Nanobody variants against a Hymenobacter CbrC family protein

The target is a CbrC family protein from Hymenobacter: METPPVFFYNPNAYKLGIIEAQTIVCECCGKTRPFRYTGNLYCEADPDDLCPWCIADGTAAAKYDGSFVADFEGINPNPNEASVQLSAASTAQVSSRTPGYASWQDDVWLGHCGEACIFLGYVGSQELAPIWNEVQPDAVASGWGEENIRDHMHKDGNMTGYLFRCQHCGQHRLHVDAN

The starting nanobody, numbered sequentially along its chain: EVQLVESGGGLVQPGGSLRLSCAASGFTLGPHDAIHWVRRAPGKGEELVARILLYNGRTYYADSVKGRFTISADISKNTAYLQMNSLRVEDTAVYYCARIHFAVSVDNLGSAGPHWGQGTLVTVSS

The predicted pose of the binder on its target:
């Protein structure tokens, strides 16, 4: 059995259930695989059973002319700093070769220090408490109410946090959405 | 036990070279790890000197050391290195390596900080 792919920008994909243990015939490569991608691929086709090997090598994104992420956001919440363009290499790796995460709205992939961040998982107020000072500017900028995020958000709730970490400085970044 | 042990420091003349080692034990360096070299000079704060991502070998260097220092890793020896060339008096510092492991569960964010070695002293003087 081949060793399943590891995803630098989504290292917890198997633990989070974004990639689940399920035997499938991969719609992309036609091979029988012991893992199934449970997330979205933004494309005109609607492939159902995708294996993580076809994500990691870029075959699925190329075959379906798709992206695993809807948008990128590199804006620093400091109001005195201009928007930073994220490197083409990091955004290409995320969009074409990294499993996406599930979200209430179209997912957004955060950046920092000119690169896409590493997605860590789903968070609420309890998980954020030890790092609140790092993410407080993102919470303010989100428009969902800083106090709601600090005190009343649950990772399984109608308002959910999506936690990222800068690959250079280790700063945590937070995206929040609801439905 | 997770440990990082720096070695290779010492006294060297300006213009000289040193190679620092960062040997890992208690875990195996892997693609979800980054190794940082950080230095603390007398009377100054911490400076990130160099970083290597083990996933793809991509490196980052502080402007103060670009072109003179090279970070690398040898997975088979579980060790990272900092080659320091064209050394200057201002490079005098205690050099620390640190490991950042990116596959940390969100349930344990309070313990997500880097693992540090004990440091090795580099002195550049005539």
């Amino acid at each position: 059995m081949e060793t399943p792919p590891v995803f630098f920008y989504n290292p917890n994909a198997y633990k989070l259930g974004i990639i689940e243990a399920q035997t499938i015939v991969c719609e992309c490569c036609g091979k029988t695989r012991p893992f199934r991608y449970t997330g979205n691929l933004y494309c005109e086709a609607d492939p159902d059973d995708l294996c993580p090997w076809c994500i990691a090598d870029g075959t699925a994104a190329a075959k379906y002319d798709g992206s695993f992420v809807a948008d990128f956001e590199g804006i620093n919440p400091n109001p005195n700093e201009a928007s930073v363009q994220l490197s083409a290499a990091s955004t290409a790796q995320v969009s074409s070769r990294t499993p996406g995460y599930a979200s209430w709205q179209d997912d957004v992939w955060l950046g920092h220090c000119g690169e896409a961040c590493i997605f860590l998982g789903y968070v609420g107020s309890q998980e954020l408490a030890p790092i609140w000072n790092e993410v407080q500017p993102d919470a303010v900028a989100s428009g969902w109410g800083e106090e709601n995020i600090r005190d009343h958000m649950h990772k399984d709730g109608n308002m959910t946090g999506y936690l990222f970490r800068c690959q250079h400085c280790g700063q945590h970044r937070l995206h929040v959405d609801a439905n | 036990e997770v440990q990082l042990v720096e070695s290779g420091g010492g006294l060297v003349q300006p213009g000289g070279s040193l190679r620092l080692s960062c040997a890992a034990s208690g875990f195996t360096l892997g693609p979800h790890d980054a190794i940082h070299w950080v230095r603390r000079a007398p009377g100054k704060g911490e400076e990130l000197v160099a970083r290597i991502l083990l996933y793809n070998g991509r490196t980052y260097y502080a402007d103060s050391v670009k072109g003179r220092f090279t970070i690398s890793a040898d997975i088979s020896k579980n060790t990272a290195y900092l080659q320091m060339n064209s050394l200057r008096v201002e490079d005098t510092a205690v050099y620390y390596c640190a490991r950042i492991h990116f596959a940390v569960s969100v349930d344990n964010l309070g313990s997500a900080g880097p693992h540090w070695g004990q440091g090795t002293l580099v002195t550049v003087s005539s």

All structures and outcomes here come from computation, and none has been measured.

Is it true, as a colleague thinks, that swapping F to L at position 102 of the binder weakens binding?

Result: No, predicted binding is far stronger, and this variant becomes the reference. In CDR3, phenylalanine lies against target F8, I118 and Q167. Leucine keeps the last two and exchanges F8 for R165. Binder H32 and R51 gain hydrogen bonds to the target backbone, though V104 loses one. The smaller side chain may let the surrounding loops settle better.

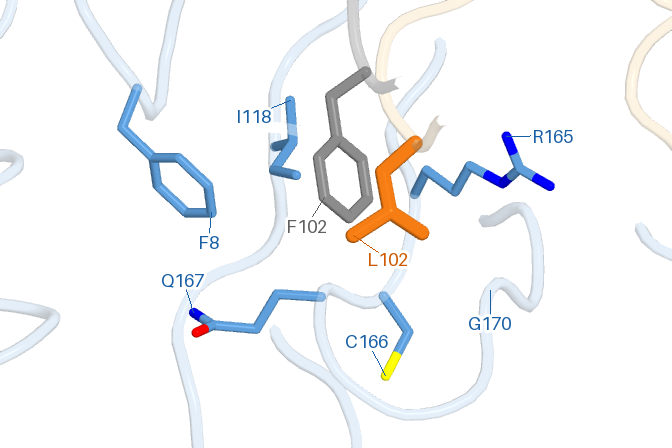
F to L at position 102, with the old side chain gray, the new one orange, and target residues including F8, I118, R165 and Q167 blue. Throughout, dashed lines are the polar contacts of just the one model drawn; only those that persist from model to model count as bonds in the text.

Is L to I at position 102 worth making?

Result: Probably not; binding is predicted to fall sharply. Isoleucine still touches target I118 and makes a backbone hydrogen bond to R165, but loses leucine's packing against R165 and Q167. Branching next to the backbone seems a poor fit here.

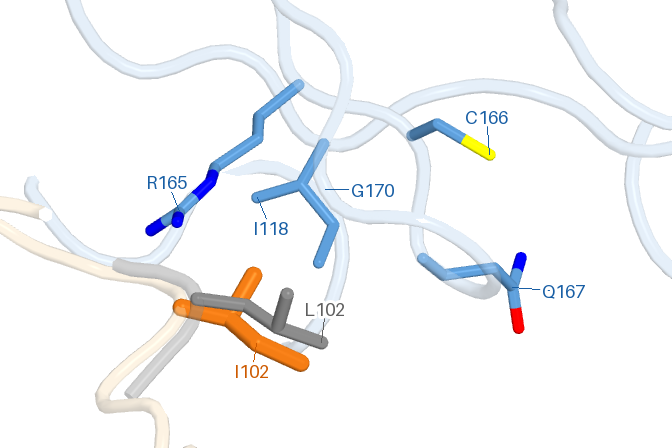
L to I at position 102, near target I118, R165 and Q167.

Which binds more strongly, the reference or a variant with N to Y at position 56?

Result: The reference is predicted to be stronger. This CDR2 asparagine only grazes target Q167, whereas tyrosine rests on F8. Meanwhile, binder L53 and R58 lose their packing against target Q167 and H168, respectively, so the new contact may cost more than it adds.

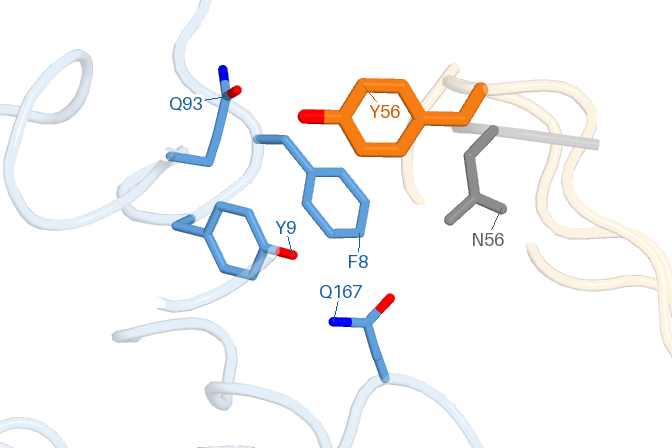
N to Y at position 56, with target F8, Y9, Q93 and Q167.

Does A to Y at position 103 make a poorer binder, as a colleague suspects?

Result: Yes, a far poorer one in the prediction. The CDR3 alanine sits against target P11. The variant cannot be placed reliably on the target, so its contacts are unknown, but a large ring may not fit this space.

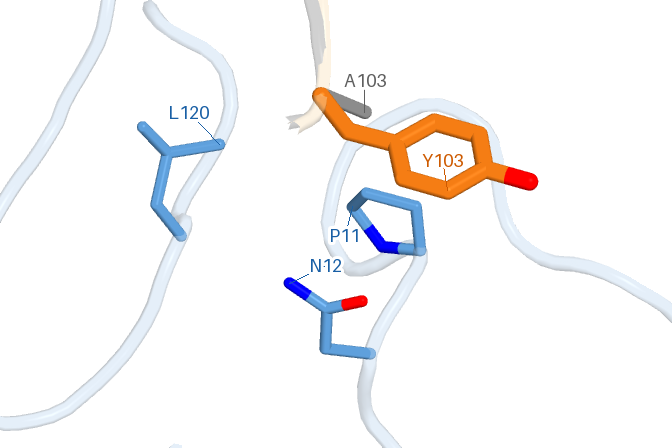
A to Y at position 103, beside target P11, N12 and L120.

Would L to G at position 109 pay off?

Result: Probably not; a large loss is expected. This CDR3 leucine meets a hydrophobic patch formed by target I131 and L163. Modelling gives no dependable arrangement for the variant, although removing the side chain presumably sacrifices that packing and loosens the loop.

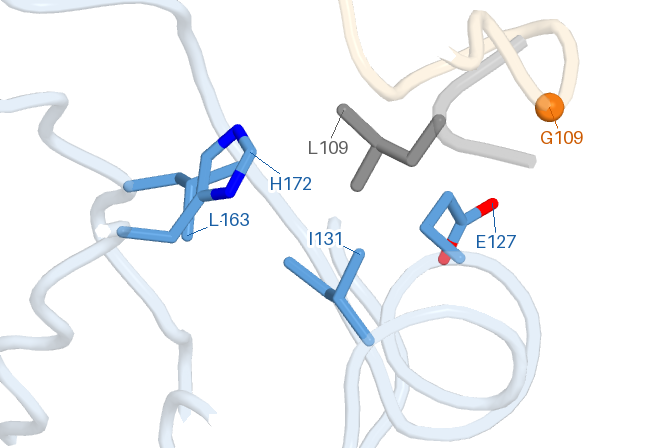
L to G at position 109, with the variant laid onto the earlier design's pose near target I131 and L163.

How does P to D at position 31 rank against the reference?

Result: The variant is predicted to bind more strongly and becomes the reference, keeping L102. Both residues only brush target F8 from CDR1, and binder S105 loses a hydrogen bond to target K15. The contacts do not explain the gain.

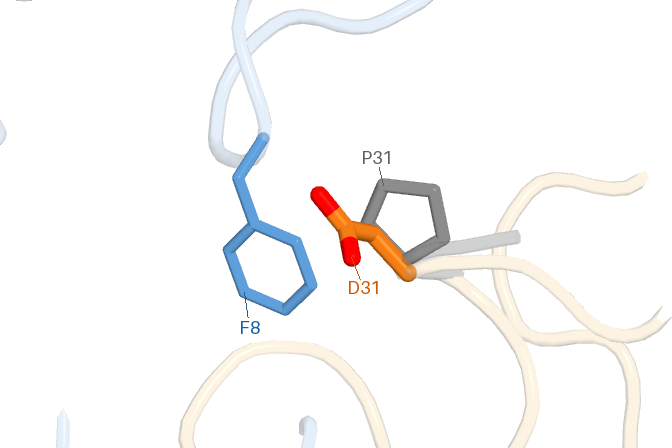
P to D at position 31, with target F8.

A colleague expects R to A at position 58 to weaken binding. Does it?

Result: No, computed binding is comparable, and the reference stays. The CDR2 arginine lies against target E115 and H168, forming a salt bridge with the first and a hydrogen bond with the second. Alanine makes no lasting contact. Such polar interactions may barely repay the cost of shedding water and restraining a long side chain.

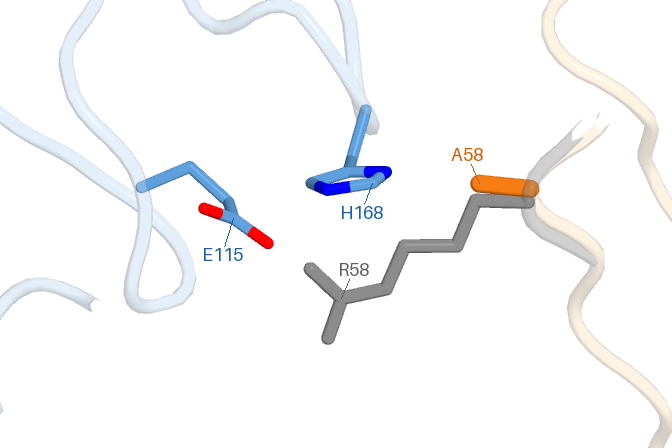
R to A at position 58, near target E115 and H168.

Is there anything to gain from R to H at position 58?

Result: Not for binding; no change is expected, and arginine is retained. Histidine only skims target E115 and H168, without arginine's salt bridge or hydrogen bond. This again suggests that those interactions contribute little overall.

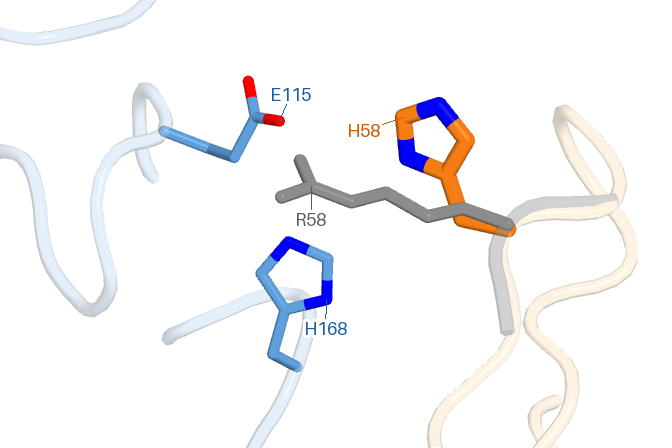
R to H at position 58, with target E115 and H168.

Which comes out ahead, L to S at position 109 or the reference?

Result: The reference, by a wide predicted margin. Small, polar serine gives up leucine's hold on target I131 and L163 and finds no stable partner. Binder V106 picks up target L163, apparently without compensating, while binder L53 and R58 also lose contacts.

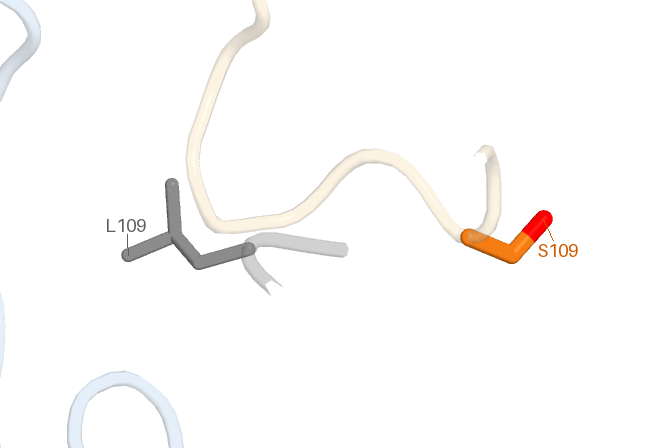
L to S at position 109, with the old binder laid onto the new pose.

Is a colleague justified in thinking that I to R at position 100 lowers affinity?

Result: Yes, predicted affinity drops steeply. The CDR3 isoleucine scarcely reaches target R165. Arginine adds a hydrogen bond to the backbone of target C169 but brings its positive charge close to R165, and binder L102 stops packing against that residue. Repulsion is a plausible cause.

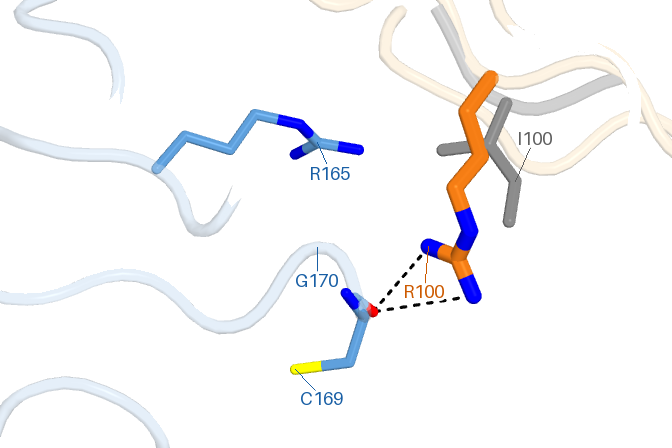
I to R at position 100, beside target R165, C169 and G170.

With D31 now in the binder, is L to G at position 109 worthwhile?

Result: Probably not; binding is predicted to fall. Glycine keeps neither of leucine's contacts with target I131 and L163. Several CDR3 backbone hydrogen bonds rearrange, and binder V106 leaves target L120 and G121, suggesting that leucine also helps hold the loop in place.

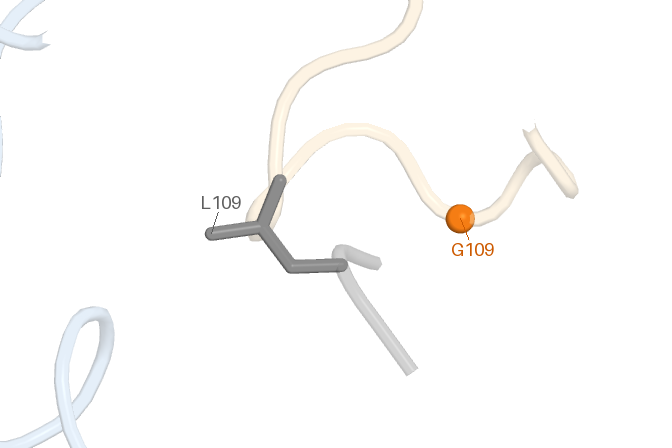
L to G at position 109, with the old binder superimposed on the new pose.

Which binds more tightly, the reference or the variant with H to F at position 32?

Result: Neither; they look equivalent in the prediction, so histidine stays. Both CDR1 residues touch target F8 and P11. Phenylalanine adds target V6 but gives up the hydrogen bond to the F8 backbone, and these changes may roughly cancel.

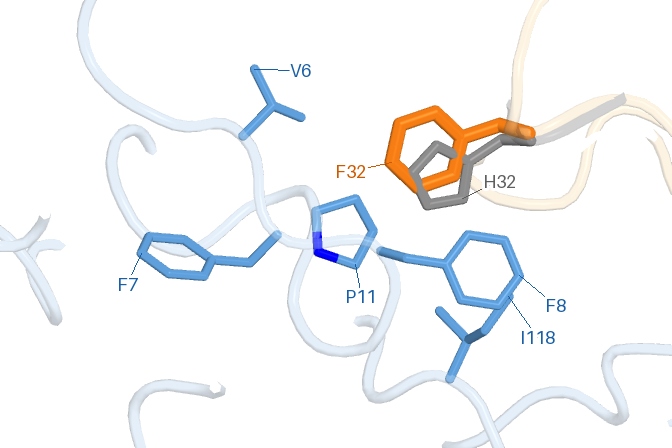
H to F at position 32, near target V6, F8 and P11.

Would you agree with a colleague that A to V at position 103 harms binding?

Result: No, modelled binding is about the same, and the swap is not kept. Valine preserves alanine's contact with target P11 and also reaches L120. There seems to be room for a modestly larger side chain, though no reward for it.

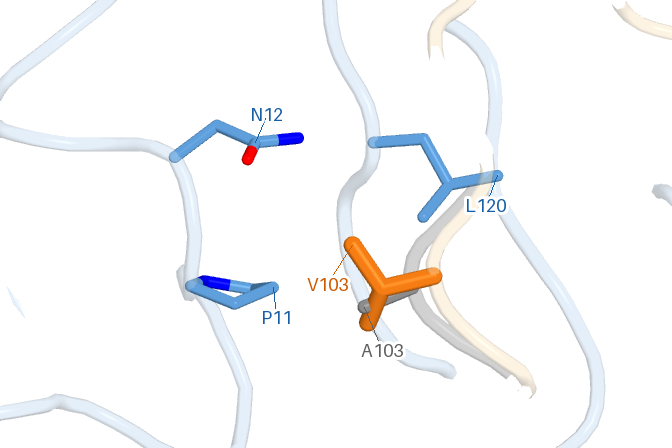
A to V at position 103, with target P11, N12 and L120.

How about L to Y at position 102?

Result: Probably not worth it; a large drop in binding is predicted. Tyrosine returns to phenylalanine's partners, target F8, I118 and Q167, losing the packing against R165. It adds a hydrogen bond to the Q167 backbone, but binder H32 and R51 lose theirs to the target backbone. Both aromatic rings thus appear to disturb neighbouring contacts.

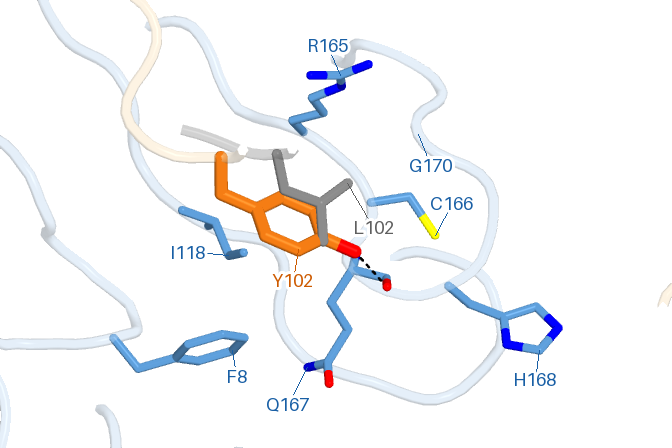
L to Y at position 102, among target F8, I118, R165 and Q167.

Where does Y to R at position 55 stand relative to the reference?

Result: Far below it in predicted binding. Both CDR2 side chains lean on target F8, but binder L53, R58 and L102 each lose a contact in the variant. An aromatic ring probably suits the target's phenylalanine better than a flexible, charged chain does.

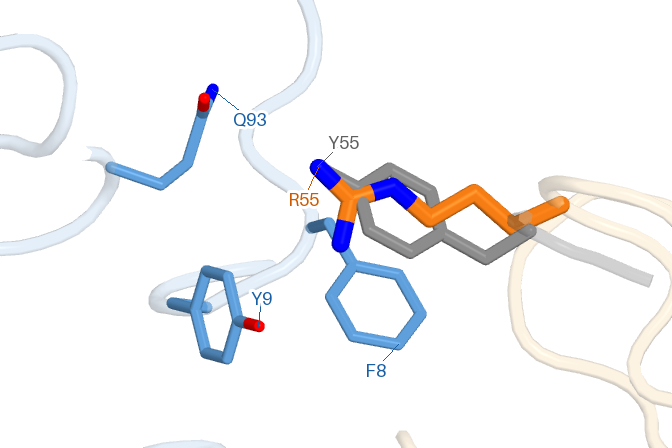
Y to R at position 55, beside target F8, Y9 and Q93.

My colleague thinks L to Y at position 109 reduces binding. What is your view?

Result: The prediction agrees, and the loss is large. Tyrosine retains target I131 and L163, adds P130 and hydrogen bonds to the E127 backbone. However, binder D107 loses its salt bridge with target K155, and binder A112 its backbone hydrogen bond to target R165. Accommodating the ring may displace the loop.

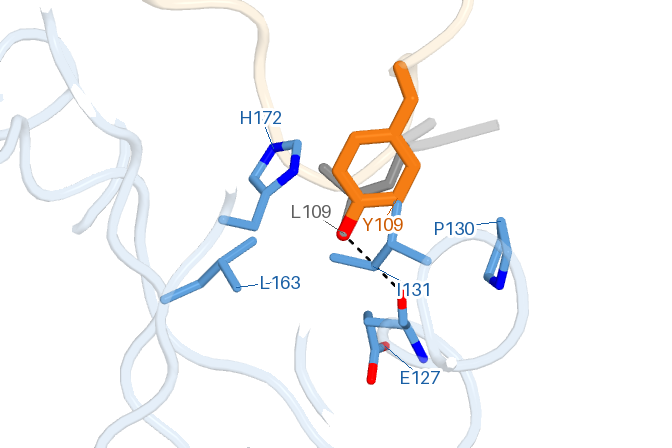
L to Y at position 109, with target E127, P130, I131 and L163.

Is L to Q at position 53 a useful swap?

Result: Probably not; weaker binding is expected. The CDR2 leucine spans target F8 and Q167. Glutamine hydrogen bonds to the backbone and side chain of Q167 but lets go of F8. The nonpolar contact seems worth more than the added bonds.

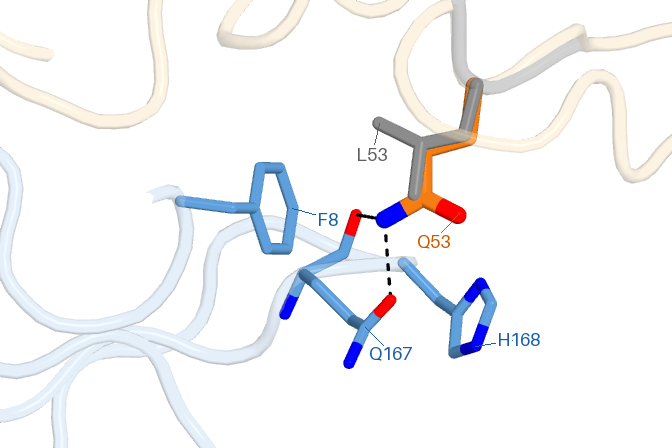
L to Q at position 53, near target F8, Q167 and H168.

Between the reference and A to L at position 34, which is stronger?

Result: The variant is predicted to be stronger, and the swap is kept. Alanine at this CDR1 position has no consistent target partner, while leucine reaches target C169. The longer nonpolar side chain probably fills unused space at the interface.

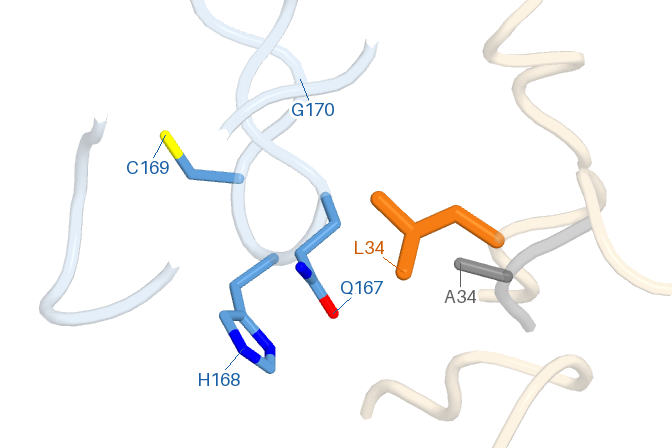
A to L at position 34, with target Q167, H168, C169 and G170.

The best design overall combines F to L at position 102, P to D at position 31 and A to L at position 34. Its interface is modelled with confidence, and it is predicted to bind far more strongly than the starting nanobody.

Its sequence: EVQLVESGGGLVQPGGSLRLSCAASGFTLGDHDLIHWVRRAPGKGEELVARILLYNGRTYYADSVKGRFTISADISKNTAYLQMNSLRVEDTAVYYCARIHLAVSVDNLGSAGPHWGQGTLVTVSS

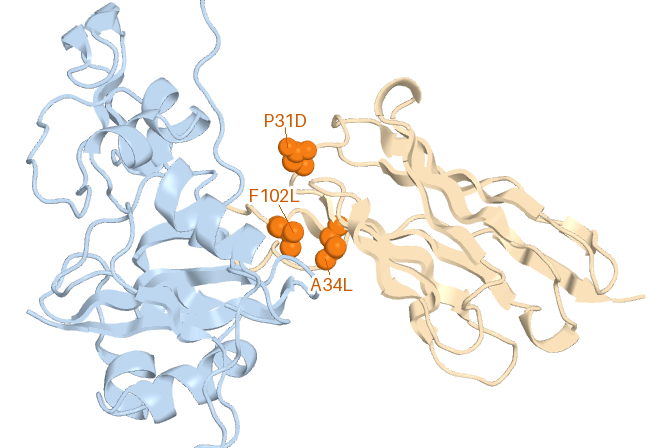
The whole final complex, with the target pale blue, the binder pale orange, and side chains that differ from the start as orange spheres.

What does this target want from a binder?

The predictions favor nonpolar side chains of closely matched size and shape. Leucine is preferred at four binder positions: 102 against target I118, R165 and Q167; 109 against I131 and L163; 53 across F8 and Q167; and 34 against C169. They also favor tyrosine at 55 over target F8, and a small residue, alanine or valine, at 103 beside target P11. Aspartate outranks proline at 31 for no evident reason, while positions 32 and 58 tolerate the swaps tried.

The predictions argue against aromatic rings or isoleucine at binder position 102, tyrosine at 56, 103 or 109, and glycine or serine at 109. They also disfavor glutamine at 53, arginine at 55, and arginine at 100 beside the target's positive R165. Added contacts appear most useful when they leave the existing ones in place.